# Reshaping a minibinder for general odorant-binding protein 99a

The binder covered a mostly helical surface of general odorant-binding protein 99a from Sciaridae, where a strip of nonpolar and small polar side chains runs beside several charged ones.

Target sequence: MKYFAAVLLLATVVCAEWTTKSLPDLLAARTACVTKHNVPDDALEKYKAWTFPEDDLTRAYVTCIFKEFGLFCDHEGFHVDRLVLQFKTAHGLDVQPKVEDCATKRAEDTTNELWVFRAFKCFTAEHLPLVRAQLTKAN

Starting design, a helical minibinder of 86 residues: NPEEEKAKAKKMFDEILKELAEMIKEAKKKGDVKQQIHLLRVAIDLLEDAILMFEDDSSEEAKKDAKEYKKMLKEAKKELKKAKNQ

Predicted structure:
């Protein structure tokens, strides 16, 4: 009589690879985040014009975009490797030191939305037009 | 690859628009006019951007996709006007 030991089947789960985000990804993320946060038309017009006021709604919206892009999660914070890849083509230079510095949590980052919004402004401080052009391709 | 990017975008936009249409239908059933208007504006904004993305491409497939989205945009604007009048 043959004895059967319990066999653990290791199933290989194929996960989608993260890729850099472009205009279609931005439009999809915007749609999801505007819906989720009930973003009113006047705020959306500002965001589409790449104007991001210092308020709770805008911080929540920007954080939602970063999560939708797979650039941030509540458990691990920023995916710095992905941030570097995402911003590399916008700047044309090695952006890793700046991205690492901006993404580092600071004392004033008392919520994830404060952290992400501050980091976002830090990433784009000198190069917002280039980041915008990369994601829109149309200017 | 531009053709591959456009095909991915088409699939993504069609899936999102289908989900928005279902959410709009649910808002109508509940009589939630504010939510209906919000979702219609979200759909219109996406459709306008999708049209711009596909309209200027020289390929006949992209021009066909842009024409399809223009039909959807006309219907969404008609539904928005109707919802605002209630």
């Amino acid at each position: 009589m043959k004895y059967f030991a319990a066999v653990l089947l290791l199933a290989t789960v194929v996960c989608a690879e993260w890729t850099t985000k472009s205009l279609p990804d931005l439009l999809a993320a915007r749609t999801a985040c505007v819906t989720k946060h009930n973003v009113p038309d006047d705020a959306l017009e500002k965001y589409k014009a790449w104007t991001f006021p210092e308020d709770d709604l805008t911080r929540a919206y920007v954080t939602c975009i970063f999560k939708e892009f797979g650039l941030f999660c509540d458990h691990e914070g920023f995916h710095v490797d992905r941030l570097v890849l995402q911003f590399k083509t916008a700047h044309g230079l090695d952006v890793q030191p700046k991205v690492e510095d901006c993404a580092t949590k600071r004392a004033e980052d008392t919520t994830n939305e404060l952290w992400v919004f501050r980091a976002f402004k830090c990433f784009t401080a000198e190069h917002l037009p280039l980041v915008r052009a990369q994601l829109t391709k149309a200017n | 690859n531009p053709e591959e990017e456009k095909a991915k975008a088409k699939k993504m936009f069609d899936e999102i628009l289908k989900e928005l249409a279902e959410m709009i239908k649910e808002a109508k059933k509940k009589g939630d006019v504010k939510q209906q208007i919000h979702l219609l504006r979200v759909a219109i904004d996406l459709l306008e951007d999708a049209i711009l993305m596909f309209e200027d491409d020289s390929s006949e497939e992209a021009k066909k996709d842009a024409k399809e989205y223009k039909k959807m945009l006309k219907e969404a604007k008609k539904e928005l006007k109707k919802a605002k009048n209630q």

All structures here, and all gains, losses and ties, were computed rather than measured. Each step made swaps in the template, meaning the best design so far. Residues belong to the binder unless marked as the target's.

## Step 1

K8→T/A9→W/R41→N/L46→W was predicted to bind far worse, with no reliable placement on the target. In the template, A9 on helix 1 rested against target P24, and R41 on helix 2 formed a salt bridge with target D41. K8 and L46 only grazed the surface. Bulky tryptophans or the lost charge could have been responsible.

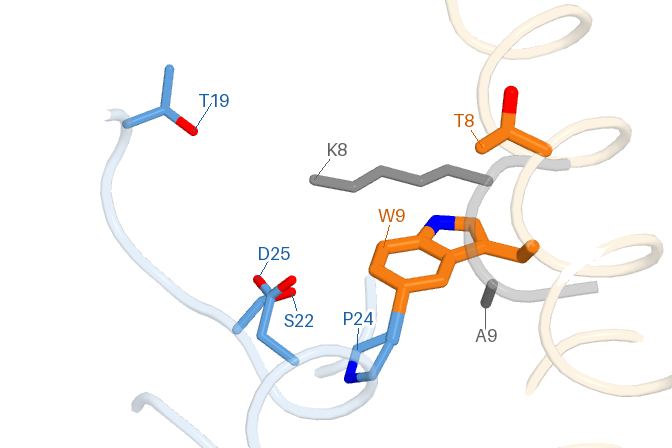
A9→W and K8→T near target T19, S22, P24 and D25, with old side chains gray, new ones orange and target residues blue. These views use one predicted model apiece and draw its polar contacts as dashes; the text follows the consensus of the predictions, so the two can differ.

## Step 2

E5→T/M12→W also made predicted binding far worse and gave no dependable complex. E5 had no lasting contact, while M12 brushed target P24, D25 and A28. A rigid indole may fit poorly where flexible methionine can adapt.

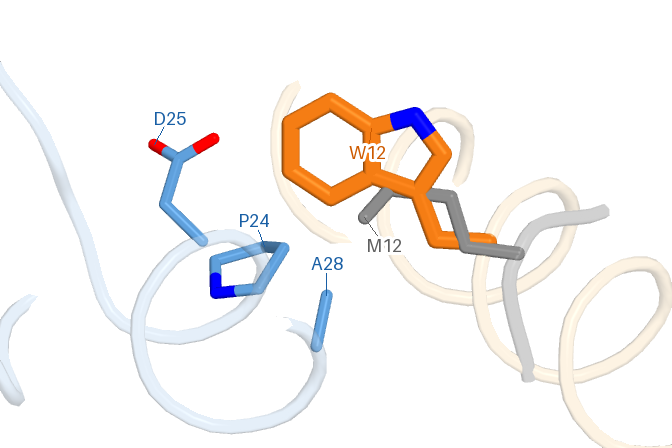
M12→W beside target P24, D25 and A28.

## Step 3

E5→R/M53→L was predicted to bind better and became the template. On helix 2, M53 had lain against target L23 and P24; leucine met target P24 and the target's loop residue A138. M12 also settled onto target P24. Position 5 stayed out of steady contact, so a better nonpolar fit at 53 is the likelier explanation, though neither swap was tested alone.

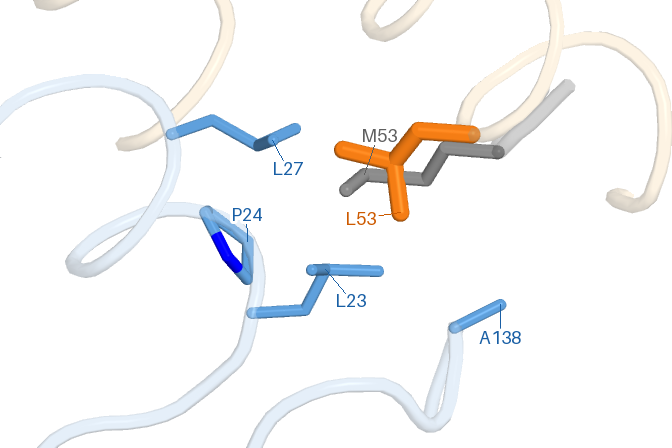
M53→L among target L23, P24, L27 and A138.

## Step 4

With D45→N/D56→A, modelled binding was better, and both swaps were kept. D45's salt bridge to target K48 became a hydrogen bond from N45, which also leaned on target L44. Position 56 lost a faint contact with target A138. A neutral amide may suit a site bordered by both leucine and lysine, although removing the charge at 56 could also have mattered.

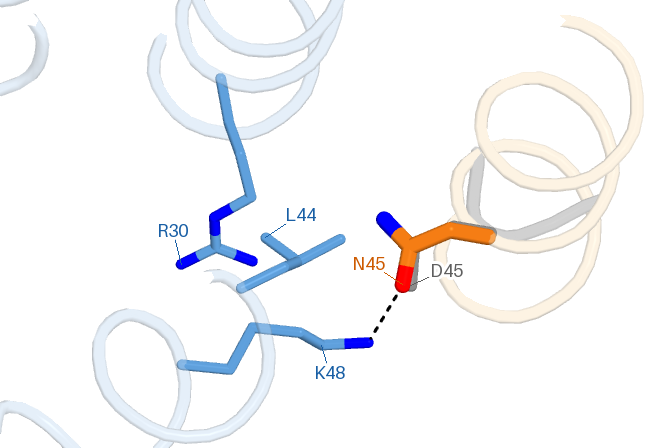
D45→N with target R30, L44 and K48.

## Step 5

A9→V/V33→T/H38→F/A50→V gave a design expected to bind better, which became the template. H38 had contacted target V34 and N38 and hydrogen-bonded to the backbone of target V34. Phenylalanine gave up that bond but extended the packing to target T35, so broader nonpolar coverage may have compensated. V9 still met target P24, position 50 still skimmed target L27, and position 33 had no steady contact. Elsewhere, I16 lost its packing against target T31. No single swap can take the credit.

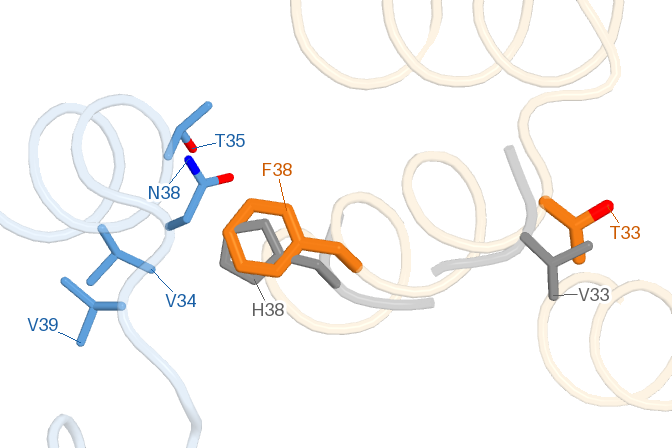
H38→F and V33→T, shown with target V34, T35, N38 and V39.

## Step 6

F13→Y/L20→M/R41→L/L53→R was computed to bind far worse, and no convincing bound arrangement emerged. In the template, F13 covered target P24 and L27, L53 sat against target L23, P24 and A138, and L20 made only glancing contact. The swaps brought a hydroxyl and a charge to a nonpolar patch while removing the salt bridge to target D41, all plausible costs.

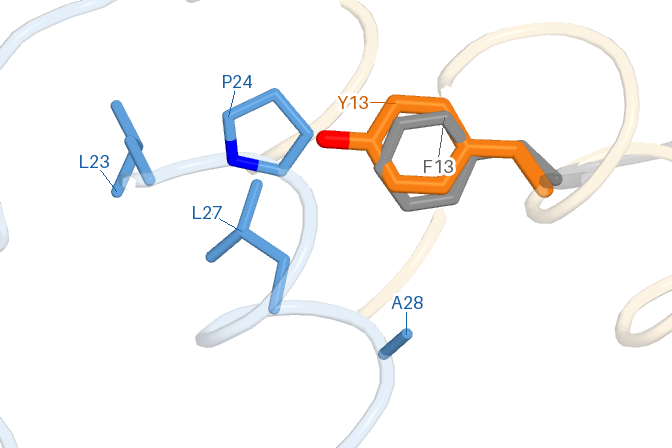
F13→Y overlaid on the template's pose, near target L23, P24, L27 and A28.

## Step 7

For R41→Y/L46→T, predicted binding was far worse and the binder's position uncertain. Tyrosine could not supply the positive charge that had paired with target D41, and threonine is shorter and more polar than the leucine that had pressed against target T31. Either change might explain the result.

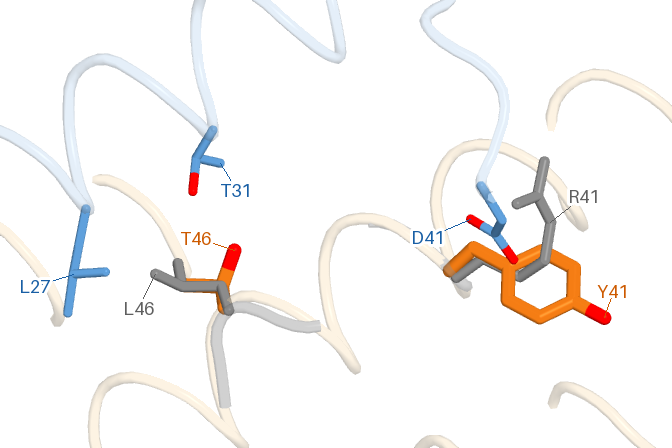
L46→T and R41→Y overlaid on the template's pose, with target L27, T31 and D41.

## Step 8

F38→M/V42→M was predicted to bind far worse. Where F38 had covered target V34, T35 and N38, methionine only brushed the latter two. M42 met target V34 more closely than valine had, but apparently this could not replace the broad face of the ring.

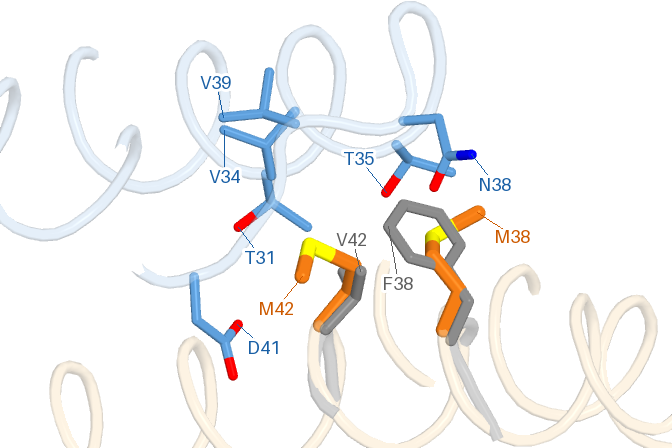
F38→M and V42→M along target T31, V34, T35 and N38.

## Step 9

M12→W/V42→I left modelled binding far worse. Position 12 kept target A28 but traded target P24 for D25, a less natural partner for a hydrophobic side chain. I42 pressed against target V34 and T35, and F13 gained target A28, yet F38 lost target V34. The larger residues may have displaced useful packing even as they made new contacts.

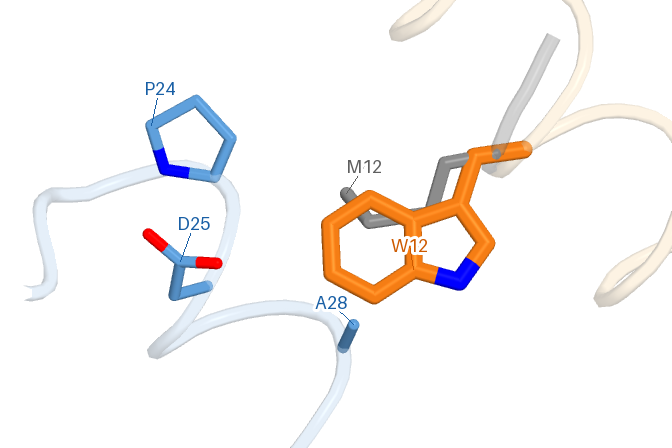
M12→W facing target P24, D25 and A28.

## Step 10

F13→Y/V42→F/V50→I/L53→Q was expected to bind far worse and could not be placed reliably. F13 and L53, both against target P24, became more polar, while two lightly touching valines grew. Polarity and crowding were both possible causes.

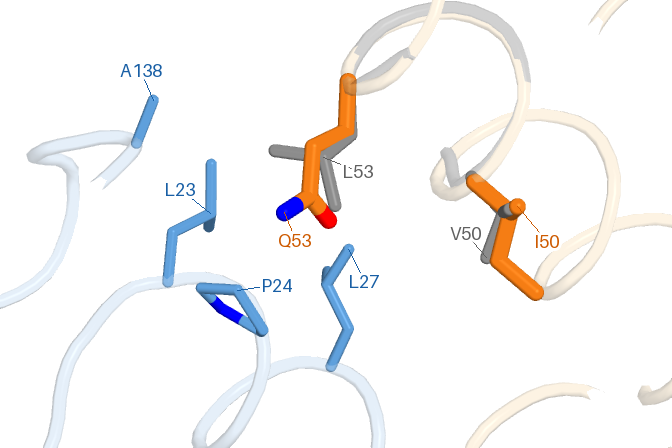
L53→Q and V50→I overlaid on the template's pose, near target L23, P24, L27 and A138.

## Step 11

L52→V/K82→E left predicted binding about the same, and the template was retained. Neither position 52 on helix 2 nor position 82 on helix 3 had a lasting target contact before or after, which probably explains why even a charge reversal was tolerated.

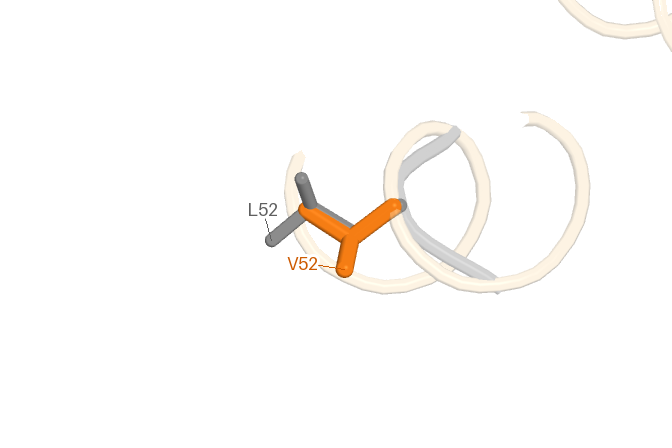
L52→V, with no target residue near enough to draw.

## Step 12

F38→M/N45→M/L46→K/L53→F was computed to bind far worse, without a trustworthy complex. The swaps altered contacts all along helix 2, including F38 on target V34, N45 on target L44, L46 on target T31 and L53 on target P24. Burying lysine's charge could have been costly, but its effect cannot be separated from the others.

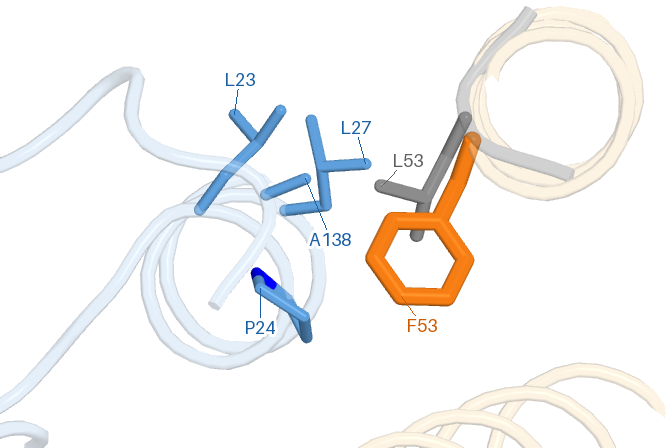
L53→F overlaid on the template's pose, beside target L23, P24, L27 and A138.

## Step 13

F13→L/I16→V/Q35→D/R41→K made little difference to predicted binding and was not kept. K41 preserved the salt bridge to target D41, suggesting that charge mattered more there than arginine's shape. L13 only grazed the patch that F13 had covered, and position 35 lost a faint touch on target N38. Meanwhile V16 and L20 gained packing against target T31, as L46 did against target L27, perhaps offsetting those losses.

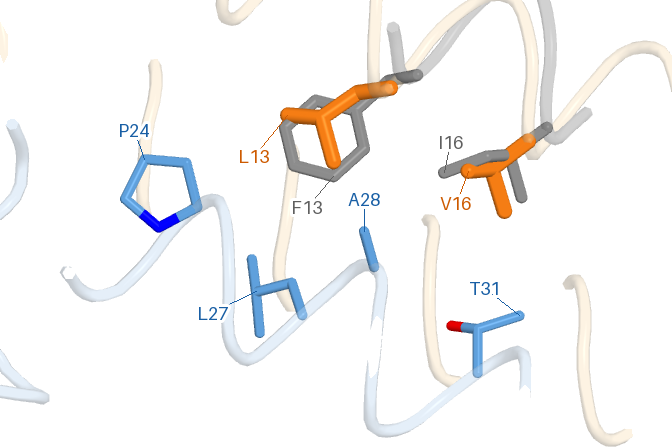
F13→L and I16→V with target P24, L27, A28 and T31.

## Step 14

I16→V/F38→L was predicted to bind worse. L38 retained target N38 but lost target V34 and T35. Position 16 shifted from target A28 to T31, and L46 gained target L27. Since I16→V had been tolerated in step 13, albeit with different partners, losing the aromatic ring is the likelier cause.

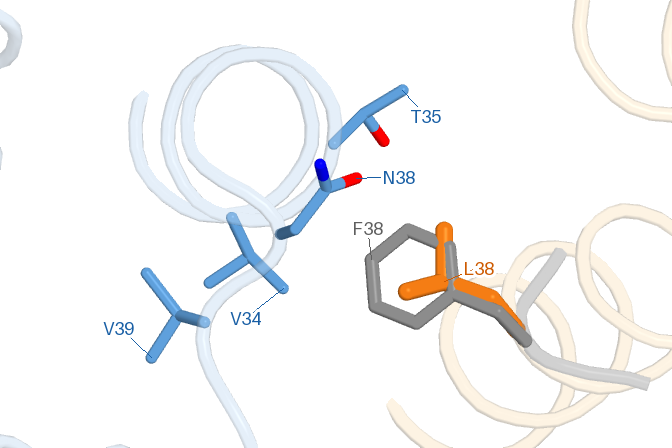
F38→L beside target V34, T35, N38 and V39.

## Step 15

After L39→A/L53→A, modelled binding was worse. A53 kept only a slight touch on target L23, losing target P24 and A138, and position 39 no longer brushed target T35. Although I16 regained target T31, the alanines were probably too short to cover the surface.

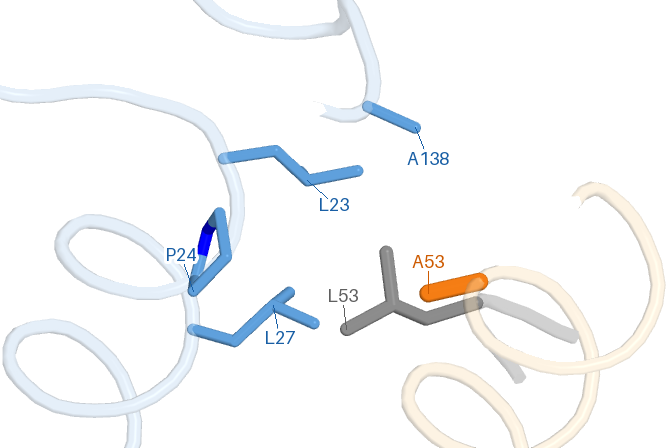
L53→A among target L23, P24, L27 and A138.

## Step 16

L39→N/V42→I/L46→K/L53→F was expected to bind far worse, with no credible bound position. L39 and V42 had lightly touched target T35, while L46 and L53 had made firmer contacts. L46→K/L53→F also appeared in step 12, casting suspicion on a charge near target T31 or a ring near target P24 without isolating either.

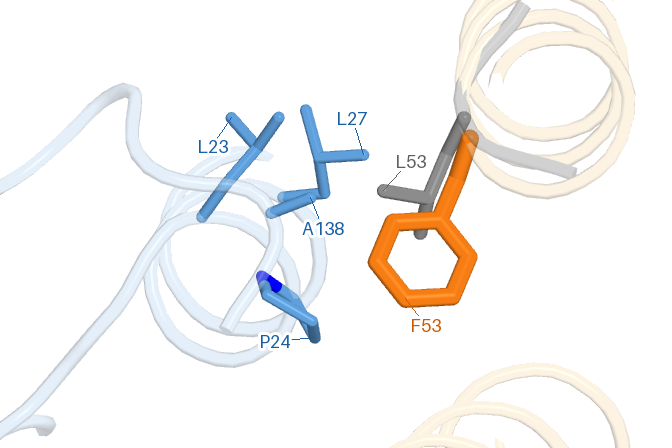
L53→F superimposed on the template's pose, with target L23, P24, L27 and A138.

## The final design and what the target favors

The best design came from step 5 and carried E5→R/A9→V/V33→T/H38→F/D45→N/A50→V/M53→L/D56→A. It was predicted to bind far better than the start, and its interface was modelled with confidence.

Final sequence: NPEERKAKVKKMFDEILKELAEMIKEAKKKGDTKQQIFLLRVAINLLEDVILLFEADSSEEAKKDAKEYKKMLKEAKKELKKAKNQ

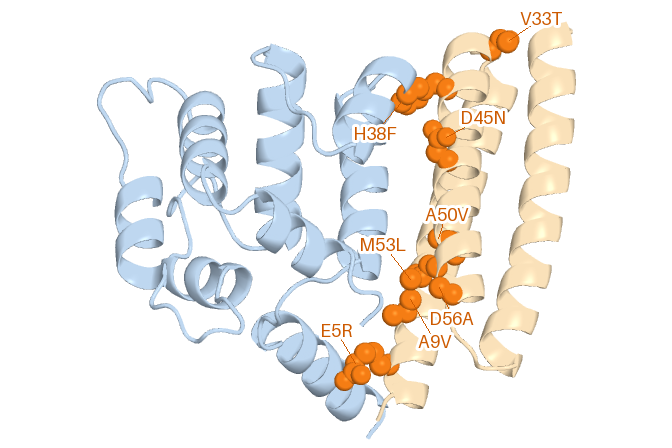
The final complex, with the target pale blue, the binder pale orange and side chains changed from the start as orange spheres.

The predictions favor a fitted nonpolar face across two helices. On helix 1, V9, M12, F13 and I16 together covered target P24, L27 and A28. On helix 2, the preferred residues were leucine at 53 against target L23, P24 and A138, leucine at 46 against target T31, and phenylalanine at 38 across target V34, T35 and N38.

Beside that face, they favor complementary polar groups: arginine or lysine at 41 for target D41, and neutral asparagine at 45 by target L44. D49, never varied, lay against target L27 and formed salt bridges with target R30 and K48 in the final model.

Because swaps always came in groups, the warnings are inferences. The predictions argue against losing the positive charge at 41, enlarging V42, placing tryptophan at 12 or tyrosine at 13, replacing the ring at 38 with an aliphatic chain, shrinking 53 to alanine, or putting polar or aromatic residues at 46 or 53.